Scientist: The target is an N-acetyltransferase from Gulosibacter: MTQANASDTTPAEYSYSKDPGNNRYVVHYDDEIVGFASYRELADGVHFDHTVVDQAHQGTGVASKLVRFALDDFERTSKLALIPDCSYVDAWLKRHPDYQHLTEARA

The starting nanobody, numbered sequentially along its chain, is: EVQLVESGGGVVQPGGSLRLSCVASRIDISNHMMAWYRQTPGNQRDWLATIYDERFIYYADSVKGRFTVSRDNAKNTVYLQMNSLRPEDTALYYCRDAFSNYWGQGTLVTVSS

In silico complex, binder last:
Amino acid sequence: MTQANASDTTPAEYSYSKDPGNNRYVVHYDDEIVGFASYRELADGVHFDHTVVDQAHQGTGVASKLVRFALDDFERTSKLALIPDCSYVDAWLKRHPDYQHLTEARA
Amino acid sequence: EVQLVESGGGVVQPGGSLRLSCVASRIDISNHMMAWYRQTPGNQRDWLATIYDERFIYYADSVKGRFTVSRDNAKNTVYLQMNSLRPEDTALYYCRDAFSNYWGQGTLVTVSS
């Protein structure tokens, strides 16, 4: 049986990346930036202080996927404690116990 | 009712400059993510620039280095400074509040010799 391969020329999906020069993780829809999660490294840890998503893209799971992307990268790239100043990230951590160890510095 | 009103459009020669304004009424936009788009007849709106605050500013590649978005929260206003204008910048320019999803009515920019 032959399955047809569709050629999709539109980026219909969200893409997530790190913008380290501006201390944030970003989400694009096509070429348009539609959200970010920002952080600041301070003496006591890395403070995740803003999570922002364009209203037209809310309710699609984008904010949750952005935070998961950011915290996966944070786990790989930092041993400092995650400090969830942003209420969205704080609530997200409560829903995802596998990530709660990130709130303590790692050896 | 909430309104975003663009102004500052007009006719300008190639290489010229224009400054567009977007004034909000009945909504405080000072902590909102605000964006500029443009549209030519028969085409989708193209995203140009987004500003959340002075630190978080983004541009489409087609306008980077020529256009600058800024805001004046005391005037509840967002600006688009357009320099080195080209005929292909001719379009209807829209302001949008990405938090409330309100759109302005647009202001026409024509770049022609």
């Amino acid at each position: 049986m032959t399955q047809a391969n569709a050629s999709d020329t539109t980026p219909a999906e969200y893409s997530y990346s790190k913008d380290p020069g501006n201390n944030r993780y970003v989400v694009h829809y096509d070429d348009e930036i539609v959200g970010f999660a920002s952080y600041r490294e301070l003496a006591d840890g890395v403070h995740f202080d803003h999570t922002v998503v364009d209203q037209a893209h809310q309710g699609t799971g984008v904010a949750s996927k952005l935070v998961r992307f950011a915290l996966d990268d944070f786990e790989r790239t930092s041993k400092l404690a995650l400090i969830p100043d942003c209420s969205y990230v704080d609530a997200w951590l409560k829903r995802h116990p596998d990530y709660q160890h990130l709130t303590e510095a790692r050896a | 009712e909430v309104q975003l009103v663009e102004s500052g459009g007009g006719v300008v020669q190639p290489g010229g400059s224009l400054r567009l304004s977007c004034v909000a009424s009945r909504i405080d936009i000072s902590n909102h993510m605000m964006a500029w788009y443009r549209q030519t007849p028969g085409n989708q709106r193209d995203w140009l620039a987004t500003i959340y605050d002075e630190r978080f500013i983004y541009y489409a590649d087609s306008v980077k280095g020529r256009f600058t978005v800024s805001r004046d929260n005391a005037k509840n206003t967002v600006y688009l400074q357009m320099n080195s204008l080209r005929p292909e910048d001719t379009a209807l320019y829209y302001c949008r509040d990405a938090f409330s999803n309100y759109w302005g009515q647009g202001t026409l920019v024509t770049v022609s010799s």

Colleague: All the structures and binding changes here are computed predictions, not experimental observations.

Scientist: What does the first round, Tyr52Lys, do?

Colleague: It is predicted to bind far worse. The binder's Tyr52, in CDR2, rests against the target's Phe36, and with lysine there is no reliable placement of the nanobody. A flexible, charged chain is probably a poor substitute for a ring beside that aromatic surface.

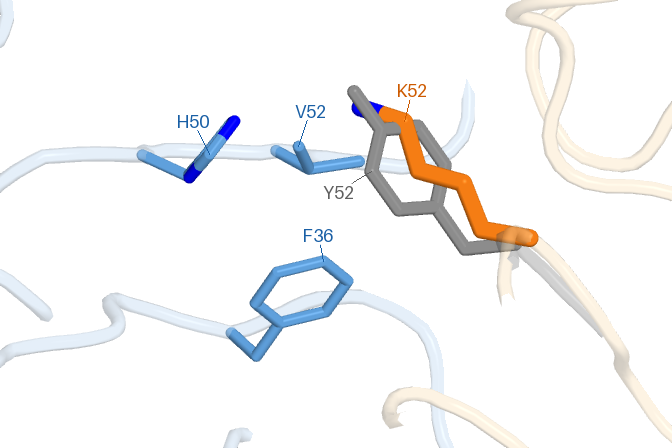
Tyr52Lys overlaid on the earlier pose near Phe36, His50 and Val52, with the old side chain gray, the new one orange and target residues blue. The close-ups each come from a single predicted structure, whose polar contacts are dashed; the text follows the consensus of the predictions, so the two can differ.

Scientist: How about Phe56Tyr?

Colleague: The predicted effect is strongly negative. Phe56, also in CDR2, packs against the target's Arg24 and Phe36. Tyrosine adds only a hydroxyl, yet the binding mode becomes uncertain, so the site may lack room for a polar tip.

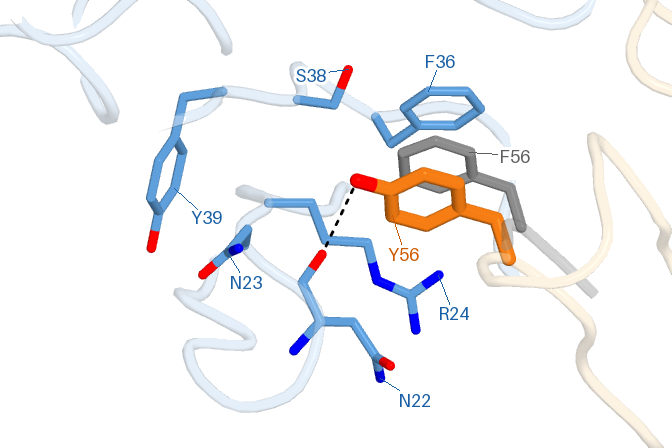
Phe56Tyr with target residues including Arg24, Phe36 and Ser38.

Scientist: And Tyr52Phe/Phe56Arg together?

Colleague: The pair is predicted to impair binding severely, leaving no trustworthy pose. Both original rings touch the target's Phe36. Arginine would bring positive charge near the target's Arg24, a plausible problem, but its effect can't be separated from the loss of the binder's Tyr52 hydroxyl.

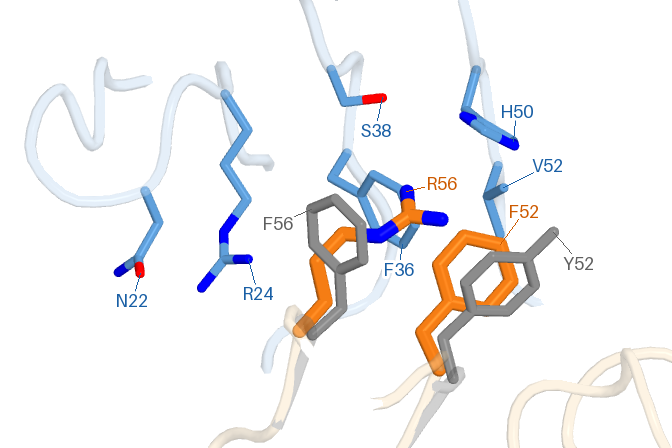
Tyr52Phe/Phe56Arg overlaid on the earlier pose near the target's Arg24, Phe36 and His50.

Scientist: What happens with Phe56Gln?

Colleague: That is expected to be a much weaker binder, with no settled position on the target. Glutamine is uncharged, but it presumably can't replace the flat, nonpolar face that phenylalanine presents to the target's Arg24 and Phe36.

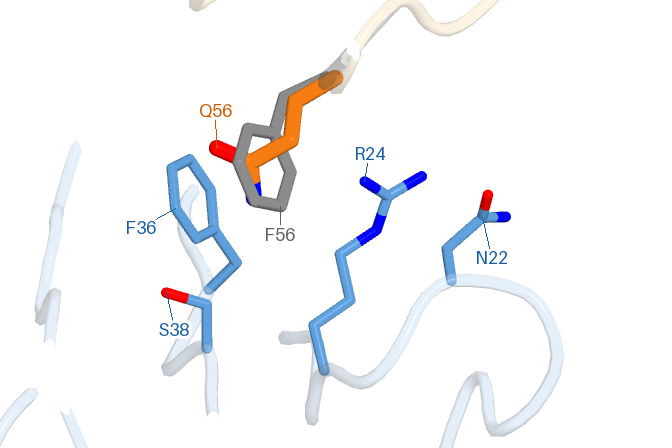
Phe56Gln superimposed on the earlier pose, with the target's Asn22, Arg24, Phe36 and Ser38.

Scientist: What about Ala98Lys?

Colleague: It is predicted to bind about as well as the incumbent, which stays. In CDR3, Ala98 packs against the target's Asp54 and makes a backbone-to-backbone hydrogen bond with its Gln55. Lysine keeps both, adding salt bridges to the target's Glu32 and Asp54 and a hydrogen bond to its Ile33 backbone. Meanwhile, the binder's Met33 loses contact with Asp54. That loss, plus the cost of stripping water from charged groups, may cancel the gains.

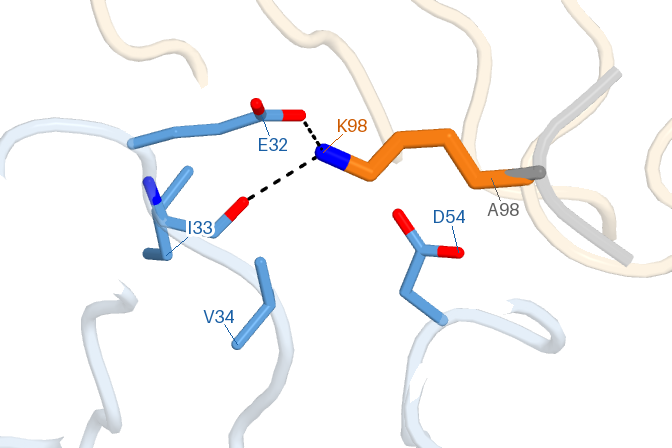
Ala98Lys among the target's Glu32, Ile33, Val34 and Asp54.

Scientist: How does Met33Phe/Phe56Ser fare?

Colleague: It is predicted to diminish binding sharply, and no convincing complex emerges. The binder's Met33, in CDR1, lies against the target's Val34, Val52 and Asp54, where a rigid ring might fit less easily. Serine, meanwhile, offers little to pack against the target's Arg24 and Phe36. Either mutation could be responsible.

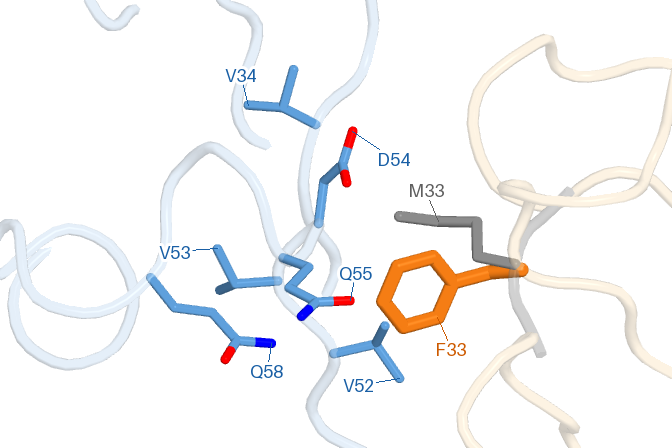
Met33Phe with target residues including Val34, Val52 and Asp54.

Scientist: What comes of Arg55Asn?

Colleague: It is predicted to bind better and becomes the incumbent. The binder's Arg55, in CDR2, only grazes the target's Asn22, Asn23 and Arg24, whereas asparagine makes a hydrogen bond to Arg24 involving backbone atoms. Removing a positive charge near that arginine may help the loop settle. Elsewhere, the binder's Asn101 gains a hydrogen bond to the target's Gln55.

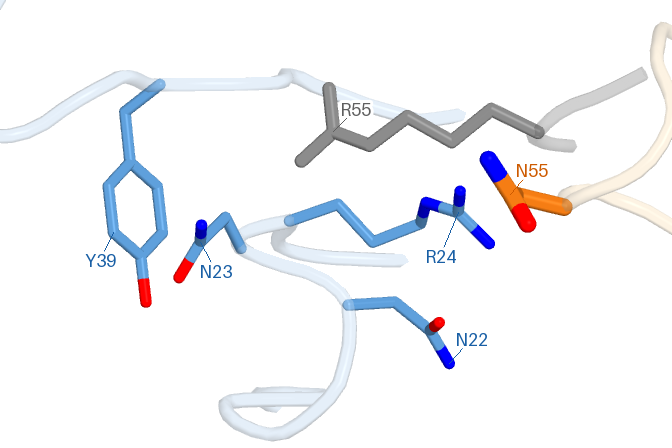
Arg55Asn beside the target's Asn22, Asn23, Arg24 and Tyr39.

Scientist: With that carried forward, what does Thr50Gln do?

Colleague: The variant is predicted to bind much worse, and its orientation is unclear. The binder's Thr50, in CDR2, sits against Ile33 on a target strand. Threonine is compact and has a methyl group suited to such packing, while the longer, polar glutamine may crowd the spot.

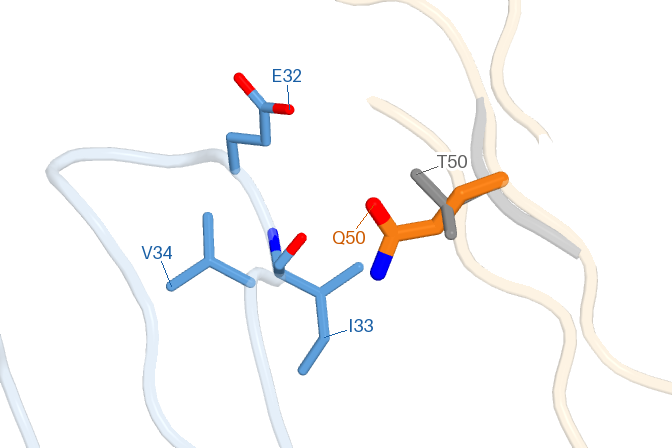
Thr50Gln laid over the earlier pose, with the target's Glu32, Ile33 and Val34.

Scientist: And Tyr52Leu/Asn55Arg?

Colleague: The predicted effect is heavily negative, with no dependable pose. Leucine removes the ring that meets the target's Phe36, and arginine replaces the asparagine that bonds to the target's Arg24. Since the starting design docks with arginine there, I suspect leucine contributes, though this round doesn't isolate it.

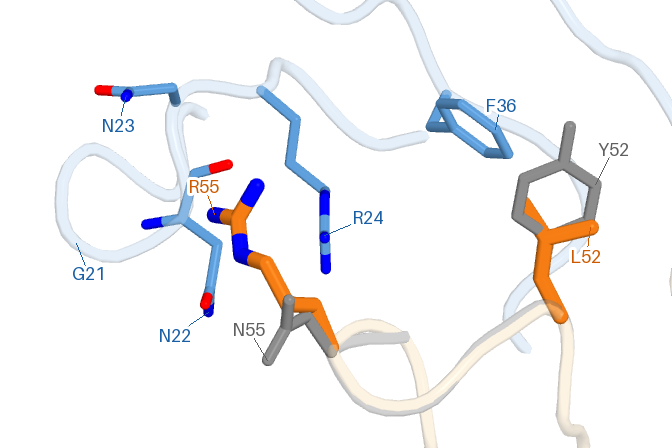
Tyr52Leu/Asn55Arg overlaid on the earlier pose near the target's Asn22, Arg24 and Phe36.

Scientist: What is the result for Met33Arg/Phe56Asn?

Colleague: It is expected to be a far weaker binder, and its docking is unresolved. In the incumbent, Met33 touches the target's Val52 and Asp54, while Phe56 contacts its Arg24, Ile33 and Phe36. Arginine could in principle pair with Asp54, but two nonpolar side chains turn polar at once, probably sacrificing packing. Their separate effects are unknown.

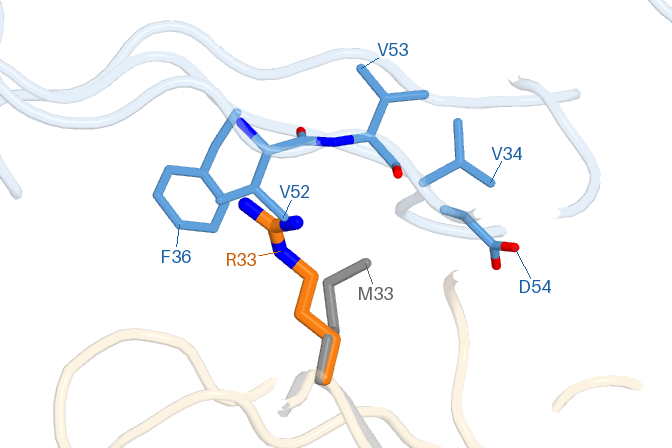
Met33Arg superimposed on the earlier pose, with the target's Val34, Phe36, Val52 and Asp54.

Scientist: How about Tyr58Leu?

Colleague: This is predicted to impair binding greatly. In the incumbent, Tyr58 of CDR2 packs against the target's Ile33 and also hydrogen-bonds to its Asp19 and Arg24. Leucine is hydrophobic but has no group to make those bonds, which may be why no clear binding mode appears.

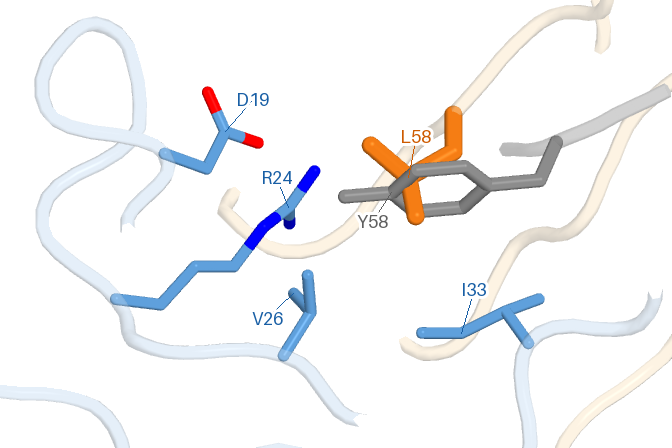
Tyr58Leu with the target's Asp19, Arg24, Val26 and Ile33.

Scientist: What about Phe56Leu/Ala98Gln?

Colleague: Together they are predicted to bind far worse, without a credible arrangement of the two proteins. Leucine changes the shape presented to the target's Arg24, Ile33 and Phe36. Glutamine enlarges the residue beside the target's Asp54 and Gln55, but lysine was tolerated there, so leucine is the likelier cause.

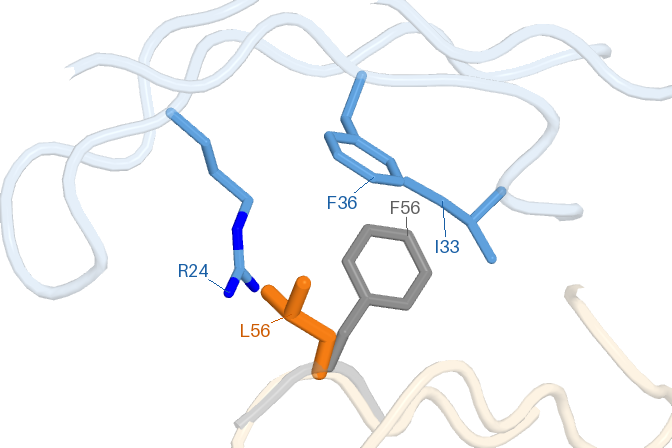
Phe56Leu laid over the earlier pose, beside the target's Arg24, Ile33 and Phe36.

Scientist: Where does Tyr58Val/Phe99Tyr come out?

Colleague: It is predicted to diminish binding drastically, and the pose is uncertain. Valine is short and can't reproduce tyrosine's hydrogen bonds to the target's Asp19 and Arg24. Phe99, in CDR3, only brushes the target's Gln55 in the incumbent. That points toward the valine, although the pair can't be disentangled.

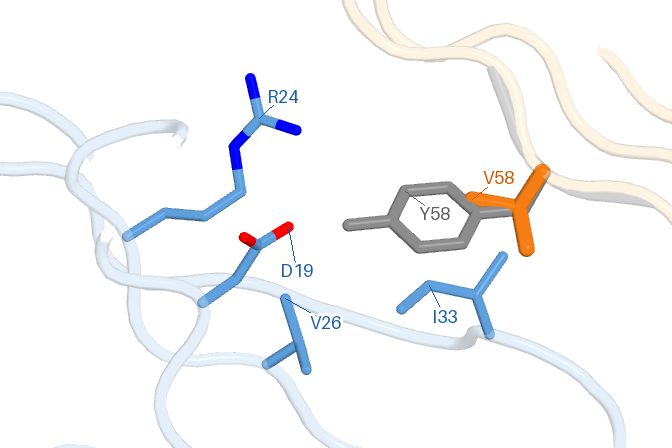
Tyr58Val overlaid on the earlier pose, with the target's Asp19, Arg24, Val26 and Ile33.

Scientist: And Tyr58His?

Colleague: It is expected to be a much weaker binder, with no well-defined complex. Histidine is aromatic and can hydrogen-bond, but it is shorter than tyrosine. It probably can't lie against the target's Ile33 while reaching its Asp19 and Arg24.

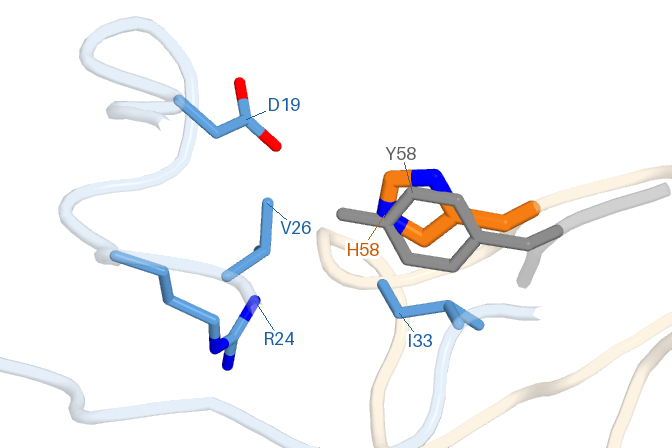
Tyr58His near the target's Asp19, Arg24, Val26 and Ile33.

Scientist: What does Ile57Arg/Phe99Ile do?

Colleague: The pair is predicted to boost binding, so it joins Arg55Asn in the new incumbent. The binder's position 57, in CDR2, has no consistent target contact with either side chain. At its position 99, a glancing touch on the target's Gln55 becomes light contact with Val52, Val53 and Gln55. These contacts don't explain the gain, and neither mutation can take the credit alone.

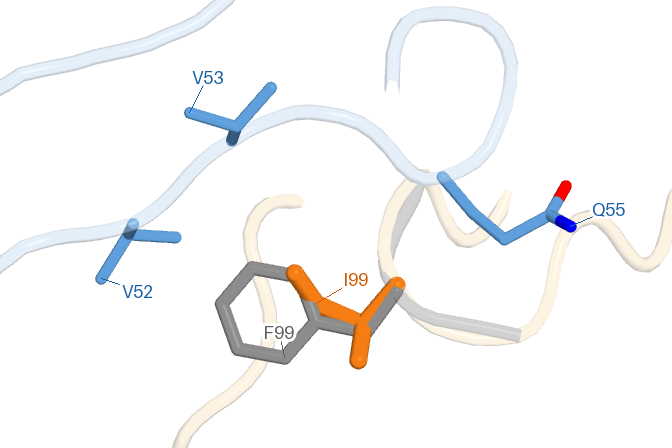
Phe99Ile beside the target's Val52, Val53 and Gln55.

Scientist: On that background, what about Phe56Leu by itself?

Colleague: It is predicted to bind far worse, and the nanobody can't be placed reliably. So leucine is damaging here even without Ala98Gln. Hydrophobicity alone seems insufficient: the target's Arg24, Ile33 and Phe36 appear to favor a flat ring over a branched chain.

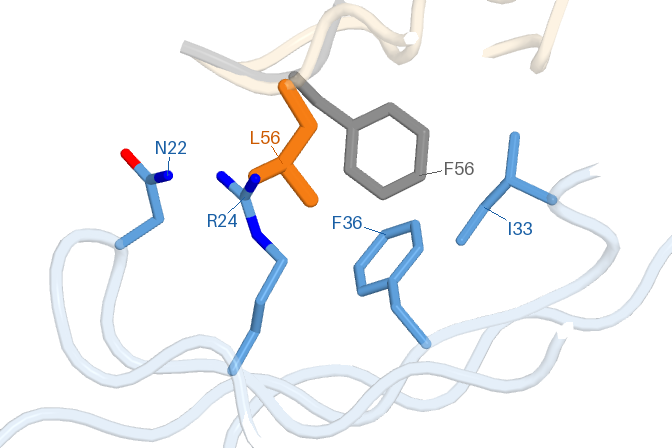
Phe56Leu superimposed on the earlier pose, with the target's Asn22, Arg24, Ile33 and Phe36.

Scientist: How does Phe56Trp/Arg96Lys fare?

Colleague: The predicted effect is strongly negative, with no firm pose. Tryptophan may be too bulky against the target's Arg24, Ile33 and Phe36. Arg96, in CDR3, forms a salt bridge with the target's Asp54, and lysine keeps the charge but has less reach and lacks the forked tip. Either or both could matter.

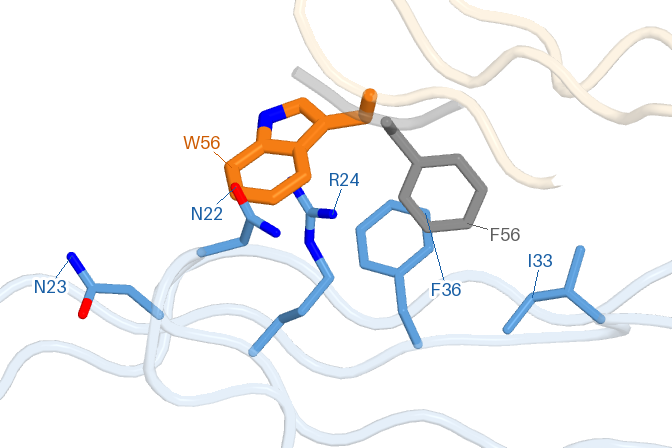
Phe56Trp laid over the earlier pose, near target residues including Arg24, Ile33 and Phe36.

Scientist: And Tyr52Met/Asn101His?

Colleague: That combination is predicted to impair binding badly, leaving the docking in doubt. Methionine gives up the ring against the target's Phe36. Histidine replaces a CDR3 amide that both packs against and hydrogen-bonds to the target's Gln55. Two contact sites change together, so the cause is ambiguous.

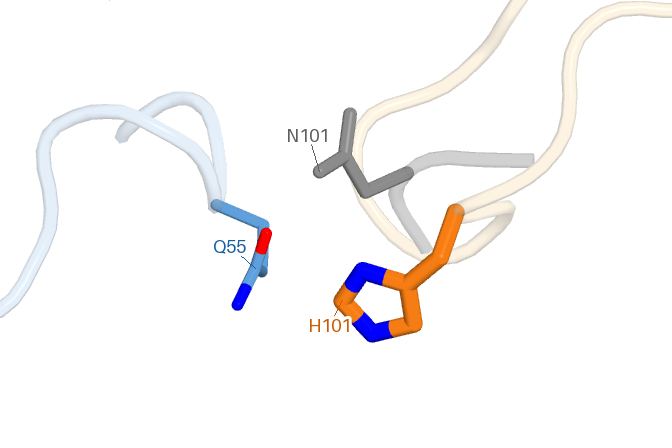
Asn101His overlaid on the earlier pose, beside the target's Gln55.

Scientist: What happens with Tyr58Glu?

Colleague: It is expected to be a far weaker binder, again lacking a believable pose. Glutamate might pair with the target's Arg24, but it would bring negative charge near its Asp19 and remove the ring against its Ile33. As with the other replacements here, it probably can't do all of tyrosine's jobs.

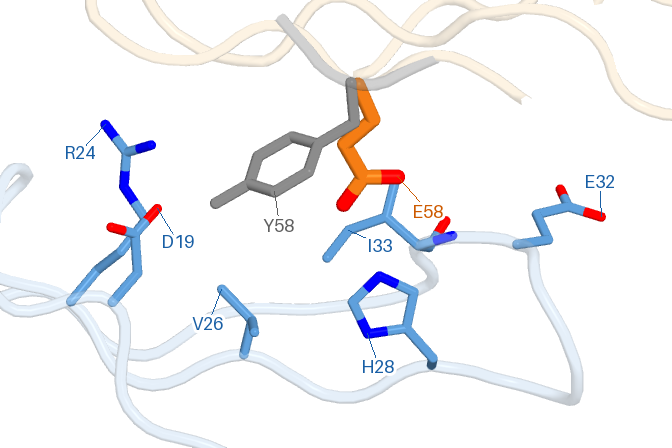
Tyr58Glu with target residues including Asp19, Arg24, His28 and Ile33.

Scientist: Which design is best overall?

Colleague: The one carrying Arg55Asn/Ile57Arg/Phe99Ile. It is predicted to bind far better than the starting nanobody, though its modelled interface is only moderately certain. Its sequence is: EVQLVESGGGVVQPGGSLRLSCVASRIDISNHMMAWYRQTPGNQRDWLATIYDENFRYYADSVKGRFTVSRDNAKNTVYLQMNSLRPEDTALYYCRDAISNYWGQGTLVTVSS

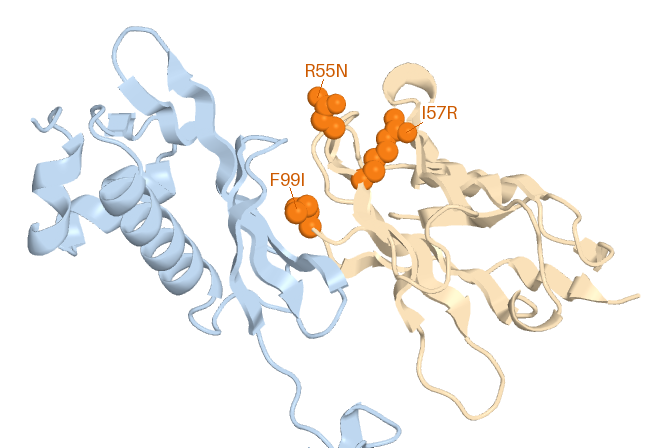
The final complex, with the target pale blue, the binder pale orange and side chains that differ from the start as orange spheres.

Scientist: So what does this target want from a binder?

Colleague: The predictions favor a closely fitted set of CDR2 rings on the target's strands. That means phenylalanine at binder position 56 against the target's Arg24, Ile33 and Phe36, tyrosine at 52 against Phe36, and tyrosine at 58 to pack on Ile33 while bonding to Asp19 and Arg24. They also favor compact threonine at binder position 50 and neutral asparagine over arginine at 55.

Around that core, the binder's Met33 packs against the target's Phe36, Val52 and Asp54. In CDR3, Arg96 pairs with the target's Asp54, while Asn101 and the Ala98 backbone bond to its Gln55. The framework's Tyr37 bonds to the target's Glu32, and its Trp47 covers the target's Asp31, Glu32 and Ile33. The binder's Met33, Arg96 and Asn101 are changed only in pairs, and those framework residues never, so their preferences are less certain.

The predictions argue against replacing the CDR2 rings, even with close relatives, or assuming that extra salt bridges must help. The room for improvement appears to lie at the edges, at binder position 55 and the pair 57 and 99, with the core left intact.